The starting design is a helical minibinder of 69 residues that rests mainly its first two helices against the target, a protease inhibitor I42 family protein from a Chitinophagaceae bacterium.

Starting design: DQENLAETYYRKAKKTKNKEYRKNYMMAFFFLFKELLGKSISEKLYDQFIDLVEEFGDEAEYFVREFFQ

Target: MKQLILLLAFYSCGTTSSNDSTQDSLVVKVGKQLDIKLEAVMGTGYSWALEDSSFTNYLSIDTSFVMSKPQEKEGAKENQVFRFTGLAKGVVTIHFLYRRPWEKDKEPADKKTFTITIE

Predicted starting complex, target first:
Amino acid sequence: MKQLILLLAFYSCGTTSSNDSTQDSLVVKVGKQLDIKLEAVMGTGYSWALEDSSFTNYLSIDTSFVMSKPQEKEGAKENQVFRFTGLAKGVVTIHFLYRRPWEKDKEPADKKTFTITIE
Amino acid sequence: DQENLAETYYRKAKKTKNKEYRKNYMMAFFFLFKELLGKSISEKLYDQFIDLVEEFGDEAEYFVREFFQ
């Protein structure tokens, strides 16, 4: 009798290689806040912004703000803080672009990606 | 979150003593304001727009004319 039951599920057995410095993994519980801090030199007109809103079923973006250290030099590095709250269990990816807001047609100067696990 | 970024640039434009940085902050603010007009706009953001136009005169008027029809 030729009854062949073939379970084909061999795709992307992801080999965990060395860490990628441009992609971080973070964890947050449903109902809890997560802050992501990114350095910017905003005097040049460059700032971090979210690339899209694909994550919003799993994370809310509550607010964002800038924290400066007590330094008097303009053009110094500052921290942009993006504050999220976990909405639903899952895994999502958040993409940030570093650009001048009016230069949307140019390649961004930098990118940062976070993988967020919501438990 | 574009509104929070626009407010950040507004505050920086008001605070800075460097004219080149102020140009960059205002460019960013007016562009983000234009983008938000196509969606929704808060009374706060509108007041900030008017405040920059009134304080910086011809410098701000250039950006208004460049970005708005």
């Amino acid at each position: 009798m030729k009854q062949l039951i073939l379970l084909l599920a061999f795709y992307s057995c992801g080999t965990t290689s060395s860490n990628d410095s441009t992609q971080d993994s973070l964890v947050v519980k449903v109902g809890k806040q997560l802050d992501i801090k990114l350095e910017a030199v905003m005097g040049t007109g460059y700032s971090w912004a979210l690339e899209d809103s694909s994550f919003t079923n799993y994370l809310s973006i509550d607010t964002s703000f800038v924290m400066s250290k007590p330094q008097e030099k303009e053009g110094a590095k500052e921290n942009q803080v993006f504050r999220f709250t976990g909405l639903a269990k899952g895994v999502v990816t958040i993409h940030f672009l570093y650009r001048r807001p009016w230069e949307k047609d140019k390649e961004p100067a930098d990118k940062k990606t976070f993988t967020i696990t919501i438990e | 979150d574009q509104e929070n970024l626009a407010e950040t640039y507004y505050r920086k434009a008001k605070k800075t003593k460097n004219k080149e940085y102020r140009k960059n902050y205002m460019m960013a603010f007016f562009f983000l304001f234009k983008e938000l007009l196509g969606k929704s706009i808060s009374e706060k953001l509108y007041d900030q727009f008017i405040d920059l136009v009134e304080e910086f005169g011809d410098e701000a008027e250039y950006f208004v004319r460049e970005f708005f029809q």

Helix 1 lies across the target's M42, S47 and V66. Helix 2 runs from the target's E74, past G43 and T44, to the loop carrying P101, W102 and K104. All structures and changes in binding here come from computation, not experiment. Each step edits the parent sequence, meaning the best design so far, and is compared with it.

## Step 1: N24S

The binder's N24, on helix 2, hydrogen bonds to the backbone of target G43 and touches target T44 and W102. Can a smaller polar residue, serine, do this job?

N24S is predicted to be severely damaging, and the binder can no longer be placed reliably. Serine may be too short to reach the backbone that the asparagine amide holds.

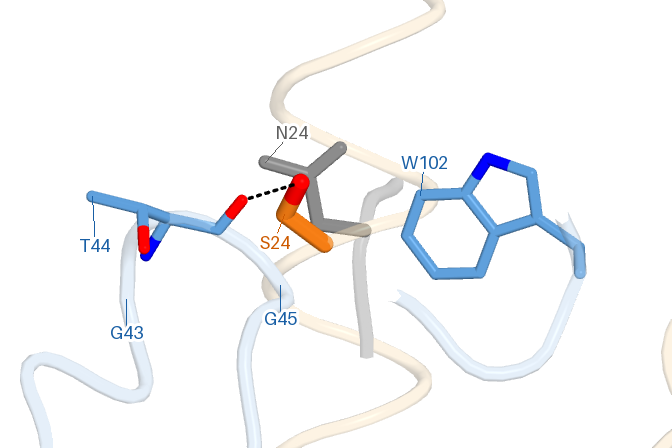
N24S beside target G43, T44 and W102, with the old side chain gray, the new one orange and target residues blue. Only one of the repeated predictions is pictured each time, with dashes for its possible hydrogen bonds; the text counts only contacts that most of the models share.

## Step 2: N4G

On binder helix 1, N4 only brushes the target's T63 and S64. What happens when N4G removes its side chain?

The edit is expected to hurt. Glycine keeps a faint contact with target S64. So little changes at the interface that the cost may instead come from glycine's tendency to loosen a helix.

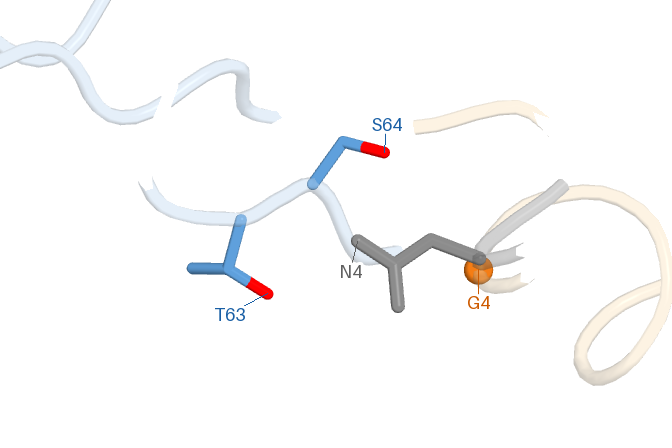
N4G near target T63 and S64.

## Step 3: Y9L

The binder's Y9 lies against target M42 and S47, hydrogen bonding to S47 and the backbone of G45. How does leucine fare here?

Y9L is predicted to be damaging. Leucine just grazes target M42, and both hydrogen bonds disappear. The binder's K12 also loses target M42, while the loop after helix 1 rearranges its contacts with target E74. Leucine probably fills this space less well than an aromatic ring.

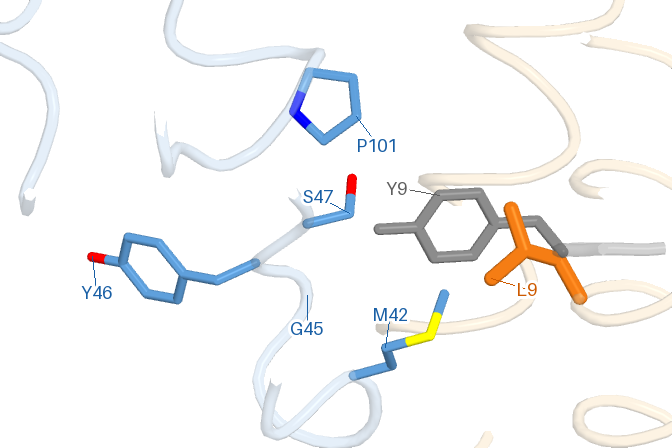
Y9L among target M42, G45, S47 and P101.

## Step 4: Y9F/Y21T/Y25R/L32I

Binder Y9 meets target M42, G45 and S47. On helix 2, Y21 covers target G43, E74 and G75, Y25 touches target M42 and G43, and L32 meets target P101. What does changing all four do?

Together the edits are expected to hurt greatly, and no dependable binding arrangement emerges. Taking two rings from helix 2 may strip away too much contact surface, though no single edit can be blamed.

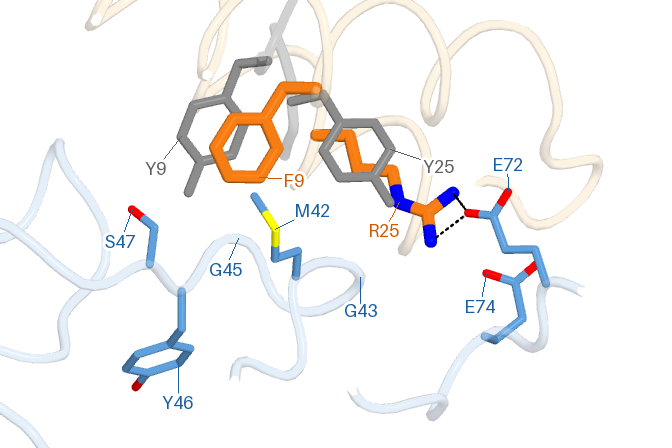
Y9F and Y25R with target M42, G43, S47 and E74.

## Step 5: Y21R

The binder's Y21 rests against G43, E74 and G75 of the target. What follows if arginine takes its place?

Y21R is predicted to be advantageous and enters the parent sequence. Arginine keeps those contacts and adds a salt bridge to target E74. Its long chain probably stands in for the ring while its positive tip complements the acid.

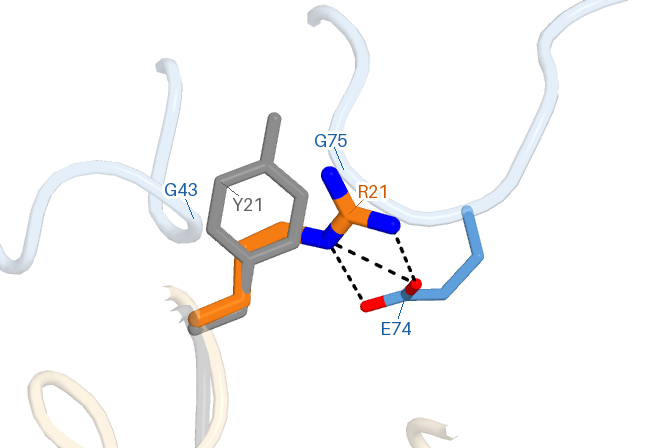
Y21R beside target G43, E74 and G75.

## Step 6: T16I

In the loop after binder helix 1, T16 hydrogen bonds to target E74. Can isoleucine, similarly branched but nonpolar, replace it?

The prediction is that T16I is highly damaging, leaving the binder's placement uncertain. Isoleucine has no hydroxyl, so it likely deprives the target's carboxylate of a partner and sets hydrocarbon beside the charge.

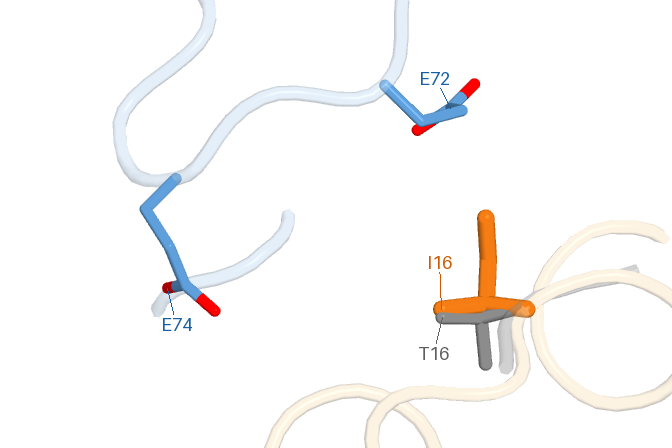
T16I near target E72 and E74.

## Step 7: L5E

In the parent sequence, L5 on helix 1 lightly touches target M42, S47 and Q80. How does an acidic side chain do here?

L5E is expected to hurt badly. Glutamate gains a hydrogen bond to target S47, but binder Y9 no longer sits snugly against that serine, and binder Y25 loses a hydrogen bond to target E74. The new bond may not repay the cost of partly burying a charge.

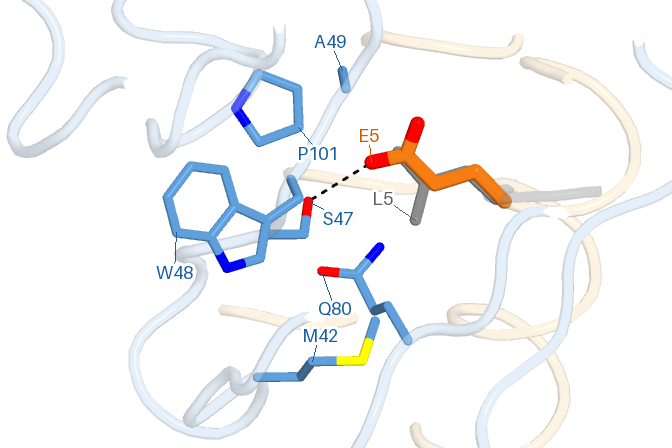
L5E with target M42, S47 and Q80.

## Step 8: Y25M

Binder Y25 leans on target M42 and G43 and hydrogen bonds to target E74. Is flexible methionine a substitute?

Y25M is predicted to be strongly damaging. Methionine retains only target G43, the binder shifts, and its T16 and R21 lose interactions with target E74. Tyrosine seems to brace this region by joining a nonpolar patch to the acidic loop.

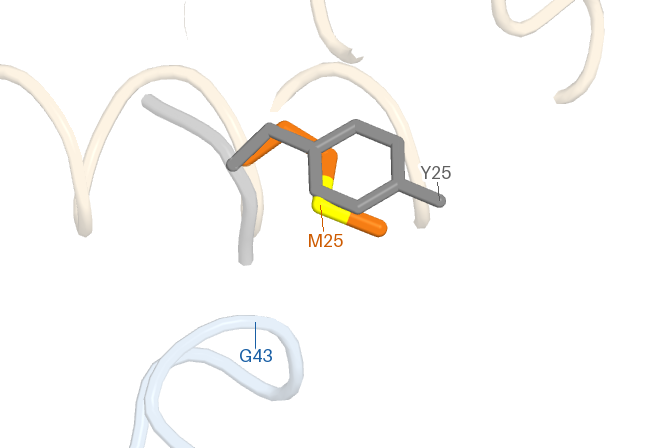
Y25M near target G43, with the old binder laid onto the new pose.

## Step 9: R21S

The binder's R21 spans target G43, E74 and G75 and pairs its charge with E74. What comes of shortening it to serine?

This edit is expected to hurt a great deal. Serine scarcely reaches target G43 and E74, although binder N18 now meets E74. Losing both reach and charge is the likely cause.

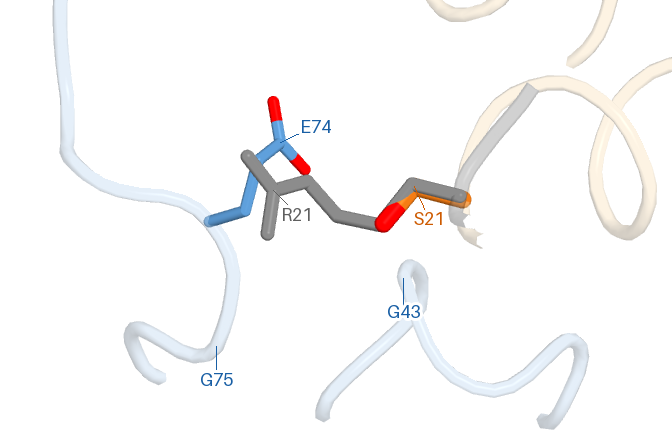
R21S beside target G43, E74 and G75.

## Step 10: Y9F/A28G/F31Y/K44E

Binder Y9 touches target M42 and hydrogen bonds to target G45 and S47. The binder's A28 and F31 lie against target P101 and W102, with F31 also reaching target K104, while its K44 on helix 3 has no lasting target contact. How do the four edits add up?

The combination is predicted to be advantageous, and all four join the parent sequence. F9 gives up the hydrogen bonds but touches target P101 as well as M42 and S47. G28 only skims target P101 and W102, Y31 keeps the old ring's partners, and E44 stays out of contact. The binder may settle more comfortably around target P101, but the credit cannot be divided.

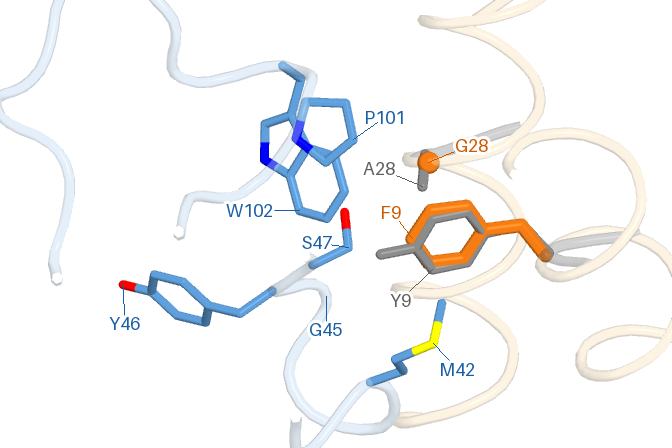
Y9F and A28G with target M42, S47, P101 and W102.

## Step 11: D1S

In this model of the parent sequence, the terminal D1 makes only glancing contact with target L50, T63 and S64. Does a serine there change anything?

D1S is expected to hurt. The new residue's backbone hydrogen bonds to target S64, yet binder F9 loses contact with target S47 and P101. Fastening the terminus this way may draw helix 1 away from more useful packing.

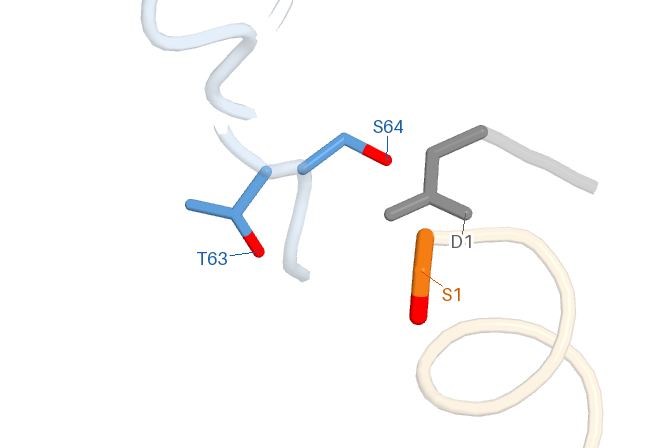
D1S near target T63 and S64.

## Step 12: F9Y/R21S/M27S/G28A

Binder F9 touches target M42, S47 and P101, R21 pairs with target E74, M27 meets target W102, and G28 sits loosely by target P101 and W102. What if positions 9 and 28 revert while the others become serine?

The set is predicted to be very damaging. Y9 and A28 recover their original contacts and S27 still meets target W102, but S21 loses the salt bridge, and binder E35 loses its own to target K104. Step 9 makes R21S a likely contributor, without clearing the other edits.

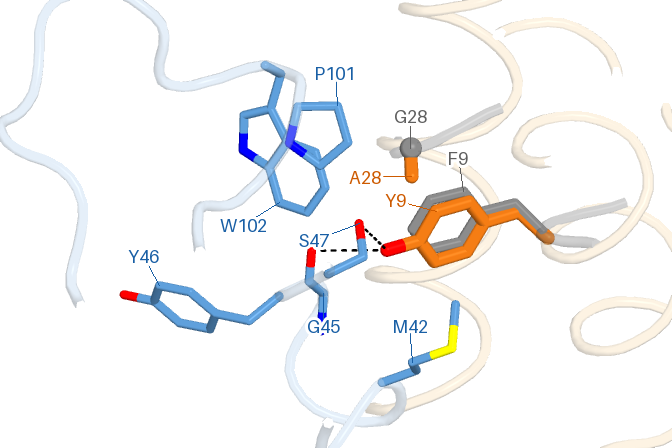
F9Y and G28A with target M42, G45, S47, P101 and W102.

## Step 13: R21Q

Binder R21 lies along target G43 and G75 and forms a salt bridge with target E74. Can glutamine, fairly long but neutral, serve instead?

R21Q is predicted to be damaging. Glutamine still touches target G43 and E74, but the salt bridge goes, as does the hydrogen bond from binder Y25 to target E74. Alongside tyrosine and serine, it suggests that both size and positive charge matter here.

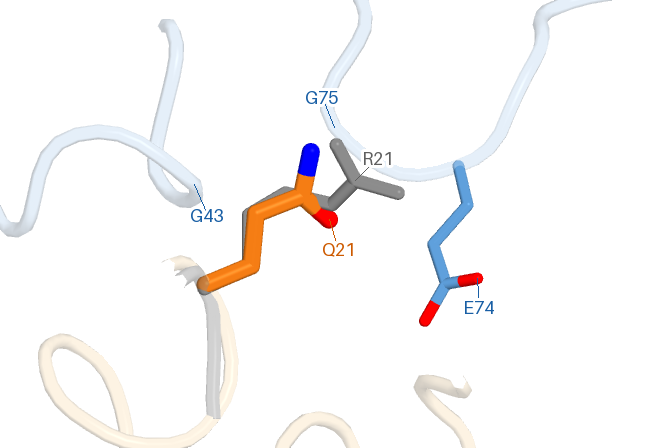
R21Q beside target G43, E74 and G75.

## Step 14: L5M

The binder's L5 now rests against target S47. What happens with methionine, which is also nonpolar?

L5M is expected to hurt severely. Methionine makes only slight contact with target M42, W48 and Q80, and binder F9 loses target S47. Since glutamate also fares poorly, leucine's compact, branched shape may matter, though the contacts hardly explain so large an effect.

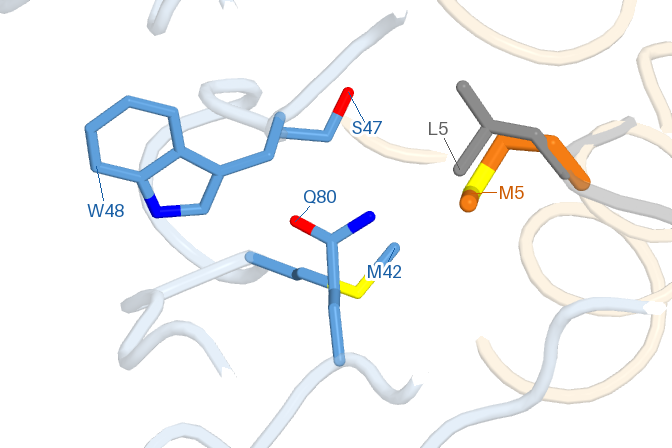
L5M among target M42, S47, W48 and Q80.

## Step 15: E66L

On binder helix 4, E66 has no persistent contact with the target. Does leucine there make a difference?

E66L is expected to help and is carried into the parent sequence. Leucine makes no steady contact either, while binder T16 gains packing against target E74 and binder F9 loses target S47. These contacts do not explain the gain; an effect on the binder's own fold is possible.

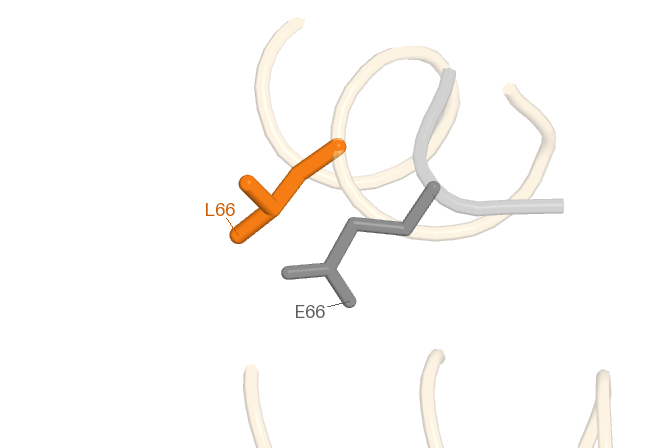
E66L, with no target residue close enough to be drawn.

## Step 16: D1M

The binder's D1 touches target I61 and hydrogen bonds to target S64. How does a long, nonpolar methionine compare?

D1M is predicted to be tolerated, with essentially no change, so the parent sequence keeps D1. Methionine lies along target I61, T63 and S64 without the hydrogen bond. Broader packing, which serine cannot offer, may offset that loss.

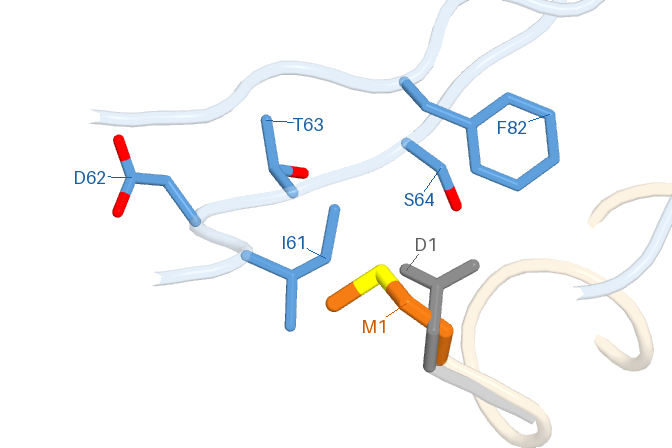
D1M beside target I61, T63, S64 and F82.

## What the target favors

The best design carries Y9F/Y21R/A28G/F31Y/K44E/E66L. It is predicted to bind far better than the start, with a confidently modelled interface.

Final design: DQENLAETFYRKAKKTKNKERRKNYMMGFFYLFKELLGKSISEELYDQFIDLVEEFGDEAEYFVRLFFQ

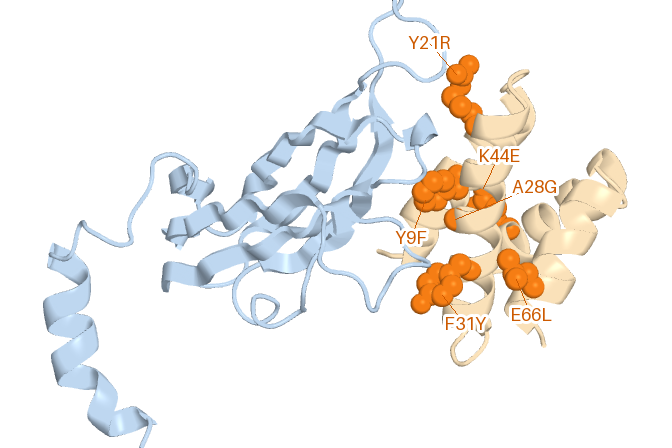
The final complex, with the target pale blue, the binder pale orange and side chains that differ from the start as orange spheres.

The predictions favor surrounding target E74 with partners: arginine at binder position 21 for a salt bridge, and the hydroxyls of binder T16 and Y25 for hydrogen bonds. Nearby, they favor asparagine at binder position 24 to reach the backbone of target G43.

The rest is largely packing. Around target M42 and S47, the models prefer leucine at binder position 5 and aromatic rings at 9 and 25, supported by binder T8 and by K12, which pairs with target E78. The binder's F9, M27, Y31, L32 and F67 cover the target's P101 and W102 patch, although F9, G28, Y31 and E44 are favored only as a group. Binder position 1 accepts aspartate or methionine better than serine.

The predictions argue against shrinking binder positions 21 and 24, removing the ring at 9 or 25, and placing glycine at 4, glutamate or methionine at 5, or isoleucine at 16. They also discourage gaining a hydrogen bond at the expense of packing already in place.